The surface this nanobody covers on tRNA 2-thiouridine synthesizing protein A is a short helical stretch and the loops beside it. The helix offers exposed nonpolar side chains mixed with charges of both signs.

Target sequence: MDETSVTEVDVRGLRCPLPALRTLKALRRAPAGGVLNVLADDPLARIDVPNAAREAGAELLAIRPEGAGLSFLIRSAGPNSDPRA

Starting nanobody: QVQLVESGGGLVQAGGSLRLSCAASGFISGIHTDAWYRQAPGKEREWVAAISSENGPTRYADSVKGRFTISRDNAKNTVYLQMNSLKPEDTAVYYCNVLEYGRSSPVQDYWGQGTQVTVSA

Structure prediction before any mutation:
Amino acid sequence: MDETSVTEVDVRGLRCPLPALRTLKALRRAPAGGVLNVLADDPLARIDVPNAAREAGAELLAIRPEGAGLSFLIRSAGPNSDPRA
Amino acid sequence: QVQLVESGGGLVQAGGSLRLSCAASGFISGIHTDAWYRQAPGKEREWVAAISSENGPTRYADSVKGRFTISRDNAKNTVYLQMNSLKPEDTAVYYCNVLEYGRSSPVQDYWGQGTQVTVSA
């Protein structure tokens, strides 16, 4: 079973703030427990993508080299209808 | 091959200051991001501050904004973390990190061995 709902979010070629914004958007749409594979090559993505995961309440599972950039595996906490609550 | 050596940690009273240094031995030829992380006992490692190579932007964790300043001396290939208004909550092992990007090669991820910072009440 190698296809357990991993969604690829490819933000290579994009620069701040876009990698973080796209990651956050994808995490808030993913079902709880869903896993994203975020691909990024912005120099600040190493900082900005994990920060977006934390903002979404998501779990950062791994950061791996991927080509000239990084792959971030992130488990979603599920949709959030009211971030102020 | 790049090796990172941290220094400047120690014991300091709350309200005091320390300056951490991270000297890179070896040549960093590509675009890179220098960062400081810290890990307190029983907690996960957390990011503290980052600076992109040359005149790139800085980033700070909310818990340290206004108190810590990251800077880089390119001539010495050294990154600094000036820590002011220290609190007991800042007690941790501080790690230097350099992430180097290459246009045609995999990223290179370098970590130091860490330096202890202890802030007493």
């Amino acid at each position: 079973m190698d296809e357990t709902s991993v969604t690829e979010v490819d933000v290579r070629g994009l620069r701040c703030p876009l990698p973080a914004l796209r990651t956050l958007k994808a995490l808030r749409r993913a079902p709880a427990g869903g896993v994203l594979n975020v691909l990024a090559d912005d120099p600040l993505a190493r900082i900005d993508v994990p920060n977006a995961a934390r903002e979404a309440g998501a779990e950062l599972l791994a950061i791996r080299p991927e080509g000239a950039g990084l792959s971030f595996l992130i488990r979603s906490a599920g949709p959030n209808s009211d971030p102020r609550a | 091959q790049v090796q990172l050596v941290e220094s400047g940690g120690g014991l300091v009273q709350a309200g005091g200051s320390l300056r951490l240094s991270c000297a890179a031995s070896g040549f960093i030829s590509g675009i890179h991001t220098d960062a400081w992380y810290r890990q307190a006992p029983g907690k996960e490692r957390e990011w503290v501050a980052a600076i992109s190579s040359e005149n790139g932007p800085t980033r700070y964790a909310d818990s340290v904004k206004g108190r810590f300043t990251i800077s880089r001396d390119n001539a010495k290939n050294t990154v600094y973390l000036q820590m002011n208004s220290l609190k007991p909550e800042d007690t941790a092992v501080y790690y230097c990190n350099v992430l180097e990007y290459g246009r045609s090669s995999p990223v290179q991820d370098y970590w130091g061995q860490g330096t202890q910072v202890t802030v007493s009440a």

Residues are numbered sequentially along each chain, not by an antibody scheme. At the start, the binder's CDR1 meets target P43, while its CDR2 and framework W47 cover target L44, I47 and D48. CDR3 reaches target P43, R46, P65 and G69.

All structures and effects on binding here are computational predictions, not measurements. Each round makes one or two substitutions in the baseline, the best design so far.

Round 1. Is the T33->F + G102->V variant predicted to be better than the baseline, worse, or tied?

Result: Worse. The variant has no reliable pose. In the baseline, T33 in CDR1 hydrogen-bonds to the backbone of target P43, and G102 in CDR3 just grazes target A68. Phenylalanine cannot make that side-chain bond, and valine restricts a flexible loop position, so either could be responsible.

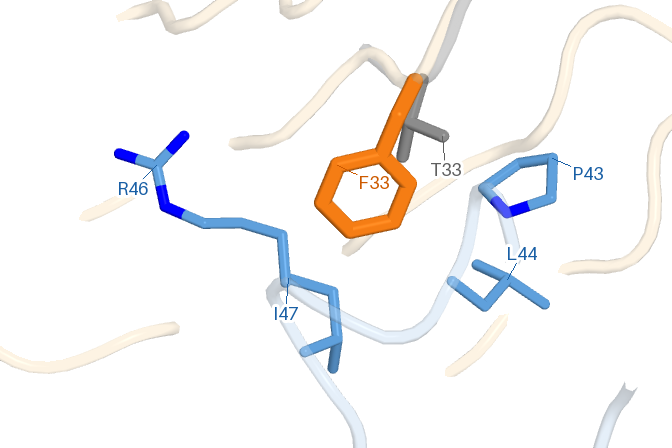
T33->F laid onto the baseline pose near target P43, L44, R46 and I47; in all close-ups the old side chain is gray, the new one orange and target residues blue. In every panel, a dashed line is a polar contact in that particular model; the discussion ignores those that don't recur across predictions.

Round 2. Is the predicted effect of V107->E on affinity positive, negative, or null?

Result: Negative. V107 in CDR3 rests against target P65 and G69, and with glutamate the binder cannot be placed with confidence. Neither target residue offers a balancing charge, so the likely cost is pressing a carboxylate onto a nonpolar patch.

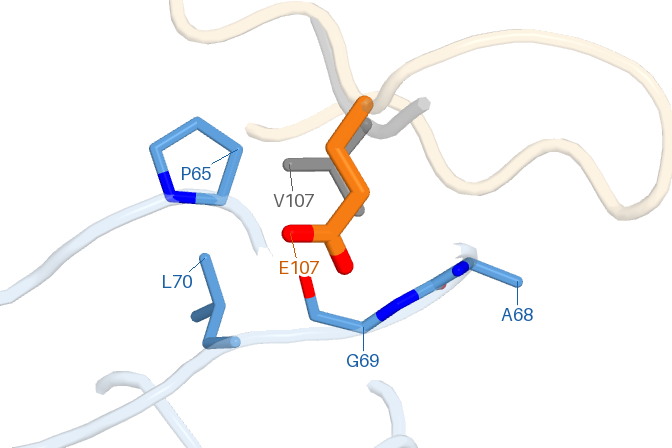
V107->E laid onto the baseline pose, with target P65, A68, G69 and L70.

Round 3. How should S52->G + L99->V rank against the baseline in predicted binding?

Result: Below it. S52 in CDR2 brushes target L44, and L99 in CDR3 lies against target R46. No dependable pose emerges once both are shortened. Valine may fail to reach R46, or glycine may loosen CDR2, but this pair cannot tell us which.

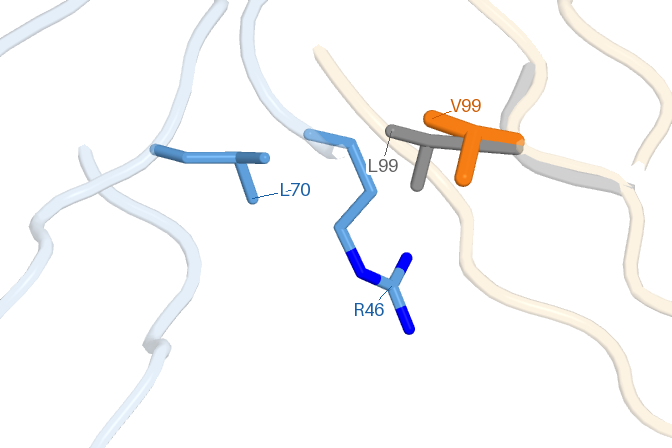
L99->V laid onto the baseline pose, with target R46 and L70.

Round 4. Does P57->Y weaken or strengthen the modelled association with the target?

Result: It strengthens it. Proline at this CDR2 position contacts target L44, and tyrosine keeps that contact while extending to target C16. The larger ring plausibly covers more nonpolar surface. The gain comes even though binder E54 now sits near the like charge of target D42. Y57 joins the baseline.

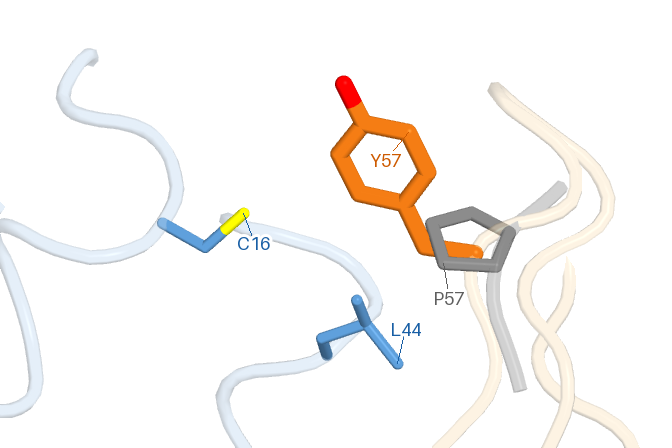
P57->Y with target C16 and L44.

Round 5. Does Y57->W + R103->I push predicted affinity up or down?

Result: Neither direction, it seems. Tryptophan covers target C16 and L44 just as tyrosine does, and CDR3 position 103 has no lasting contact as either arginine or isoleucine. Target R46 changes partners, losing its salt bridge to binder D109 and gaining hydrogen bonds with binder T33 and N97, plus packing against T33. These changes may offset one another. The baseline keeps Y57 and R103.

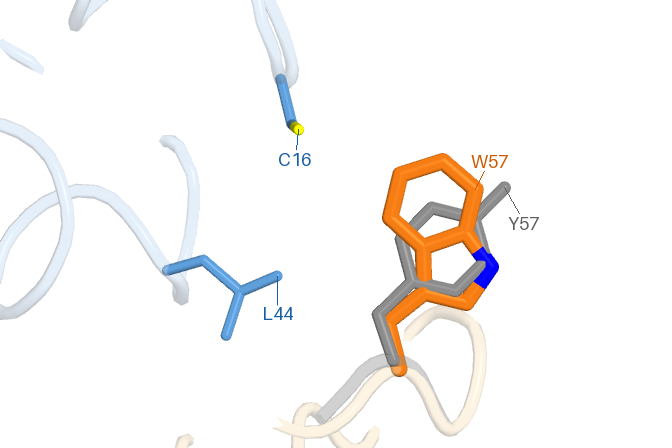
Y57->W with target C16 and L44.

Round 6. Is R59->S + Y101->F expected to make the nanobody bind better?

Result: No, it is predicted to bind far worse. The pose becomes uncertain. In the baseline, R59 in CDR2 lies across target L44 and I47 and forms a salt bridge with target D48, while Y101 in CDR3 sits against target P43 and hydrogen-bonds to its backbone. Serine gives up arginine's reach and charge, and phenylalanine gives up tyrosine's hydroxyl, so both are suspects.

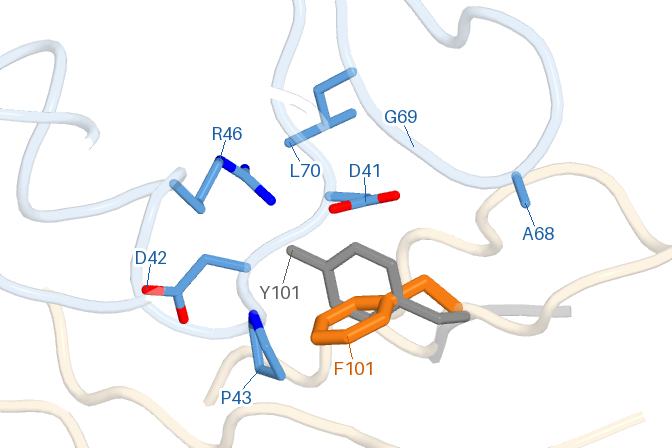
Y101->F laid onto the baseline pose, with target D41, D42, P43, R46 and A68 to L70.

Round 7. Would you tag the prediction for L99->F as better, worse, or a tie?

Result: Much worse. Replacing the leucine that lies against target R46 leaves no credible pose. Phenylalanine is also nonpolar, so the trouble is probably its larger, rigid shape. Together with the valine in round 3, this suggests a space suited to leucine, though only this round tests the position alone.

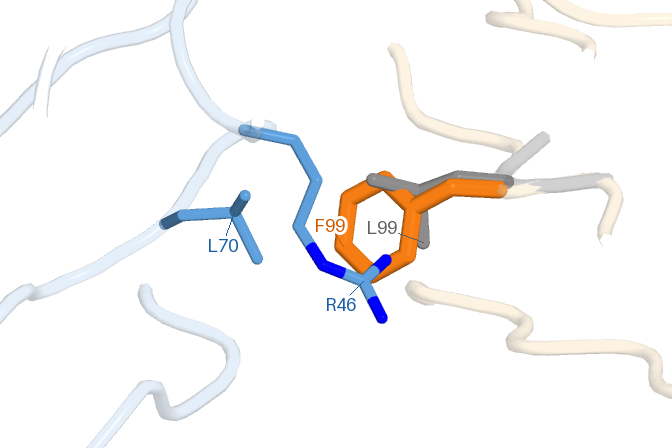
L99->F laid onto the baseline pose, with target R46 and L70.

Round 8. Does R103->W have a positive, negative, or null effect on computed affinity?

Result: Negative. R103 has no consistent partner, whereas tryptophan settles against target R64, P65 and L70, with the binder in a different pose. The ring may favor an arrangement that suits the rest of the interface less well. New contacts at one residue need not improve the whole complex.

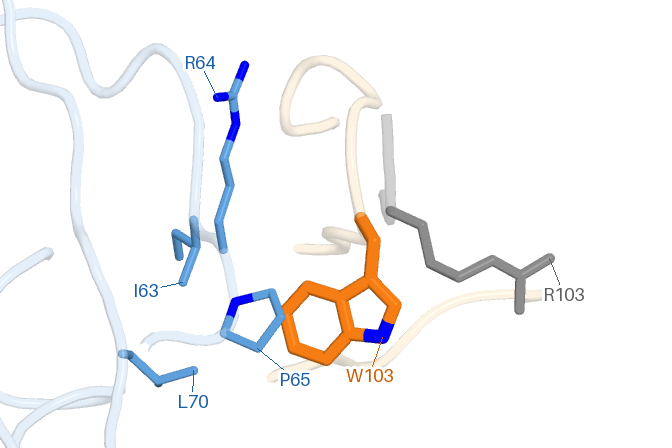
R103->W with the old binder laid onto the new pose, beside target I63, R64, P65 and L70.

Round 9. Where does R59->G rank against the baseline in modelled binding?

Result: Far below it. Glycine removes both the long side chain covering target L44 and I47 and the charge that pairs with target D48, and no convincing pose remains. This suggests that losing R59 could have been enough to explain round 6, although glycine also makes the backbone more flexible.

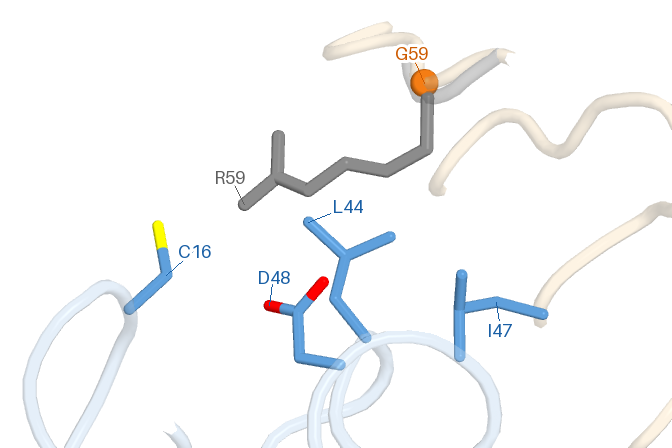
R59->G laid onto the baseline pose, with target C16, L44, I47 and D48.

Round 10. Is G102->L predicted to weaken or strengthen the association?

Result: It weakens it greatly. G102 only grazes target A68, yet leucine here leaves the binder without a reliable placement. So light a contact does not explain the loss. CDR3 may need a backbone shape that glycine adopts easily, which would also fit the valine in round 1.

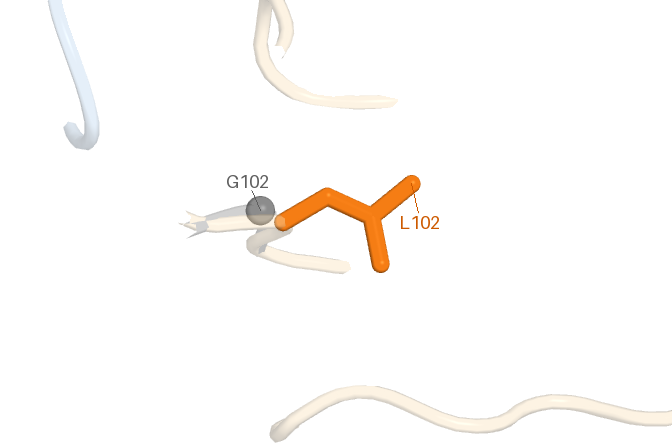
G102->L laid onto the baseline pose, with no target residue close enough to draw.

Round 11. Which way does S52->M move the expected affinity, up or down?

Result: Sharply down. In the current baseline, S52 is tucked against target L44. Methionine might seem a natural partner for leucine, but the variant yields no trustworthy pose. There is probably too little room for a long side chain between CDR2 and the helix.

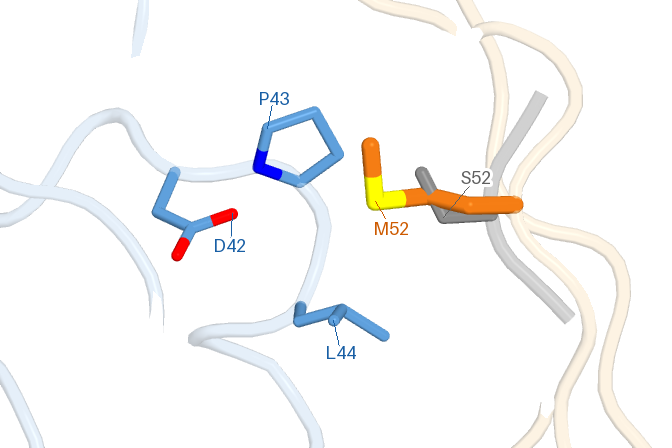
S52->M with target D42, P43 and L44.

Round 12. Does T33->I + Y57->T improve predicted binding?

Result: No, it stays about the same. I33 trades the hydrogen bond to the backbone of target P43 for nonpolar contact with P43 and L44. T57 still touches target L44 but no longer reaches C16. Elsewhere, binder Y37 gains a hydrogen bond to target R46, binder V107 leaves target P65, and binder E54 moves off both target P43 and the like-charged D42. Gains and losses appear to balance, and neither substitution is kept.

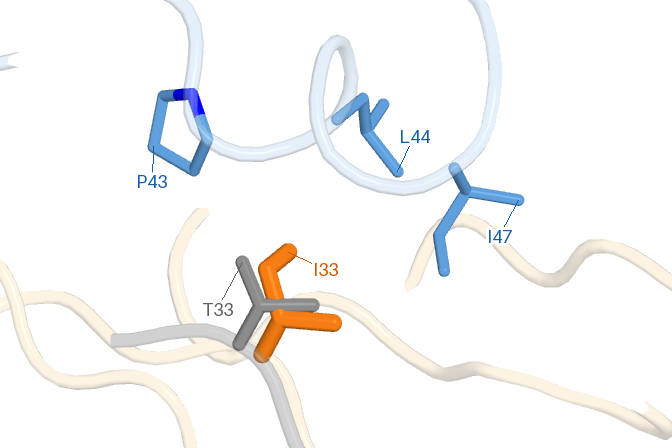
T33->I with target P43, L44 and I47.

Round 13. Is S52->V better, worse, or tied with the baseline in the prediction?

Result: Worse. Valine contacts target P43 as well as L44, but nearby binder E54 loses its salt bridge with target R15 and its contact with P43. E54 also leaves D42, which evidently does not compensate. As with methionine, extra bulk seems to be the problem, here perhaps by nudging CDR2 out of place.

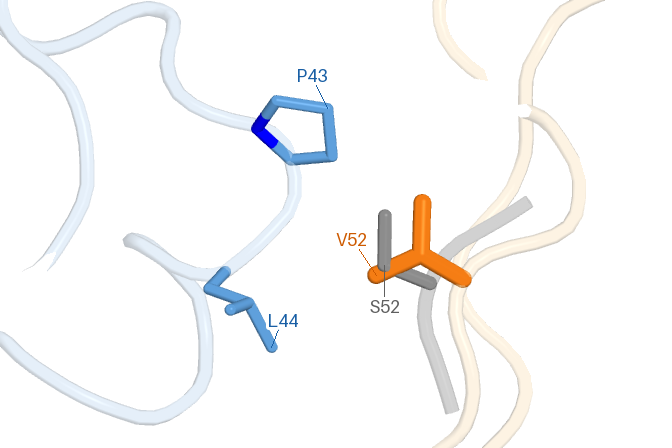
S52->V with target P43 and L44.

Round 14. Is the modelled effect of Y101->F + R103->Y on affinity positive, negative, or null?

Result: Negative. F101 lies against target D41, P43, G69 and L70 but loses the hydrogen bond to the P43 backbone, and Y103 only skims target A68. Binder E54 gains packing on target R15, and binder N97 a hydrogen bond to target R46. The missing hydroxyl may outweigh these additions, but an aromatic ring at 103 also fared poorly in round 8, so the cause stays open.

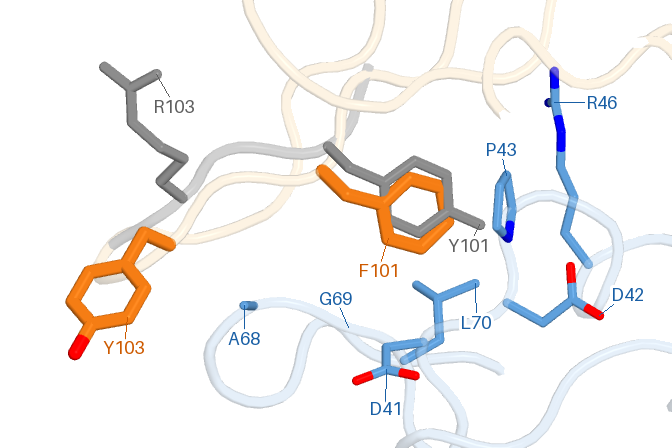
Y101->F + R103->Y with target D41, D42, P43, R46 and A68 to L70.

Round 15. How should Y101->S + S105->V rank against the baseline in computed binding?

Result: Far above it. S101 still touches target P43, but its hydrogen bond goes to the backbone of target D41. In the same loop, V105 sits firmly on target G67 and A68, which serine only brushed. Binder T33 adds packing on target P43 and L44 and a hydrogen bond to the L44 backbone.

Some contacts go: binder S52 with target L44, binder E54 with target P43, and binder V107 with target P65. A smaller hydroxyl-bearing residue at 101 may let the binder sit closer while valine grips the target loop, but neither substitution is tested alone. Both join the baseline.

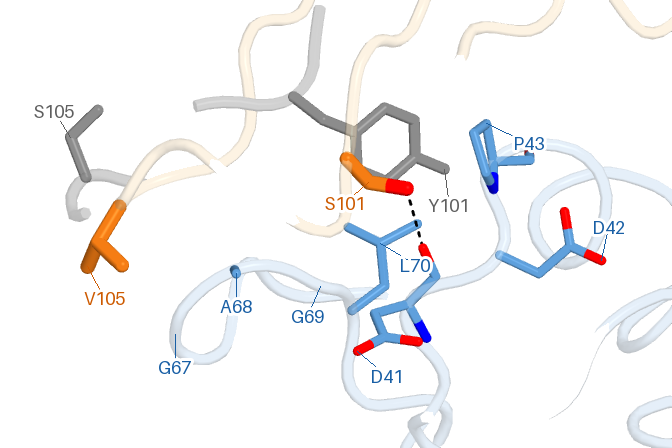
Y101->S + S105->V with target D41 to P43 and G67 to L70.

Round 16. Does E54->G + S104->R weaken or strengthen the predicted association?

Result: It weakens it greatly. Glycine at 54 loses the salt bridge to target R15 and makes no steady contact in its place. In CDR3, S104 grazes target G67 and A68, while arginine grazes only A68. Binder A50 also loses touch with target I47. The missing salt bridge is a plausible cause, echoing round 13, though the arginine may contribute.

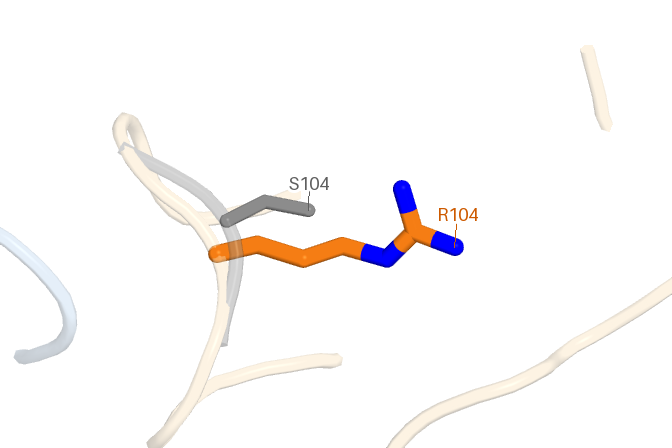
S104->R, with no target residue close enough to draw.

Round 17. Would you expect N97->L to push modelled affinity up or down?

Result: Steeply down. N97, at the base of CDR3, makes only slight contact with target R46, yet the leucine variant has no dependable pose. That contact alone hardly accounts for the drop. Asparagine may support the loop or provide a polar setting for the arginine's charge.

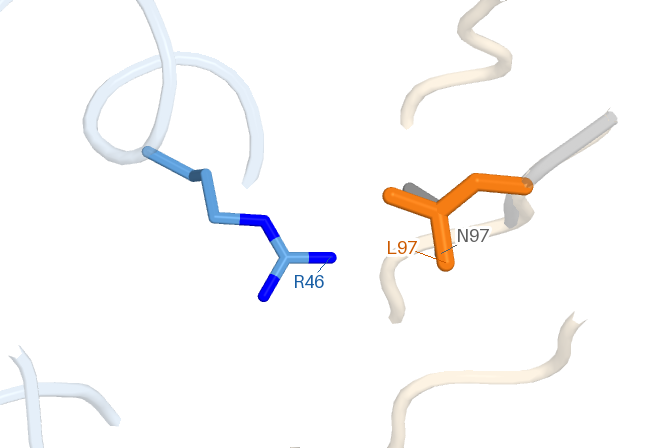
N97->L laid onto the baseline pose, with target R46.

Round 18. Does G102->R + D109->P make the nanobody a better binder in the prediction?

Result: No, a far worse one. In this baseline, G102 forms a backbone-to-backbone hydrogen bond with target A68, and D109 in CDR3 forms a salt bridge with target R46. The variant cannot be placed with confidence. Proline removes the charge and constrains the loop, while round 10 suggests that replacing the glycine could be enough by itself.

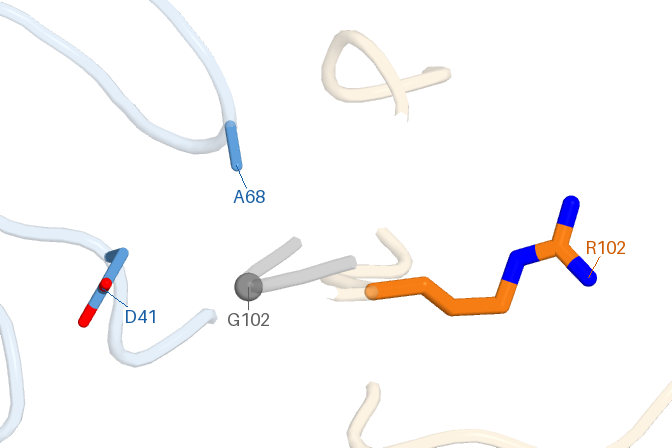
G102->R laid onto the baseline pose, with target D41 and A68.

The best design overall is the one from round 15, carrying P57->Y + Y101->S + S105->V. It is predicted to bind far better than the starting nanobody, and its interface is modelled with confidence.

Final nanobody: QVQLVESGGGLVQAGGSLRLSCAASGFISGIHTDAWYRQAPGKEREWVAAISSENGYTRYADSVKGRFTISRDNAKNTVYLQMNSLKPEDTAVYYCNVLESGRSVPVQDYWGQGTQVTVSA

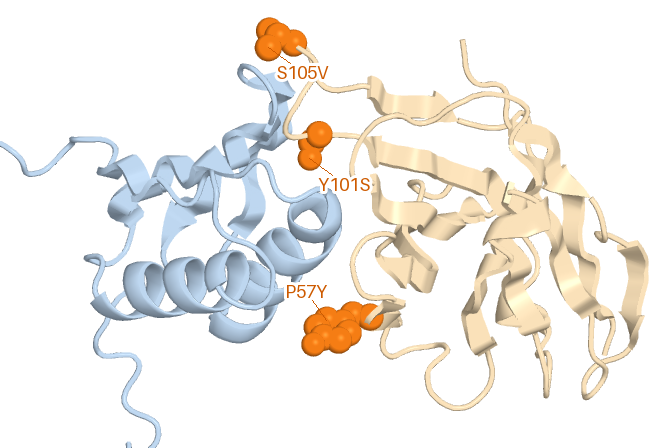
The whole final complex, with the target pale blue, the binder pale orange and side chains that differ from the start as orange spheres.

What does this target want from a binder? The predictions favor close nonpolar coverage of its helix, flanked by matched charges. Binder I31, T33 and L99 gather around target P43, while binder W47, A50 and R59 cover target I47. An aromatic residue at binder position 57 reaches target C16, with no evident benefit from going larger than tyrosine. Binder R59 pairs with target D48, and this is the best-supported charge. Binder E54 and D109 pair with target R15 and R46, though neither is tested alone.

In CDR3, the predictions favor serine at 101 together with valine at 105, glycine at 102 and valine at 107. These supply hydrogen bonds to the target backbone at D41 and A68, and compact nonpolar contacts along target G67 to G69. They also favor keeping S52, N97 and L99, and avoiding extra bulk at 52, 99 or 102, a large aromatic ring at 103, and a negative charge at 107.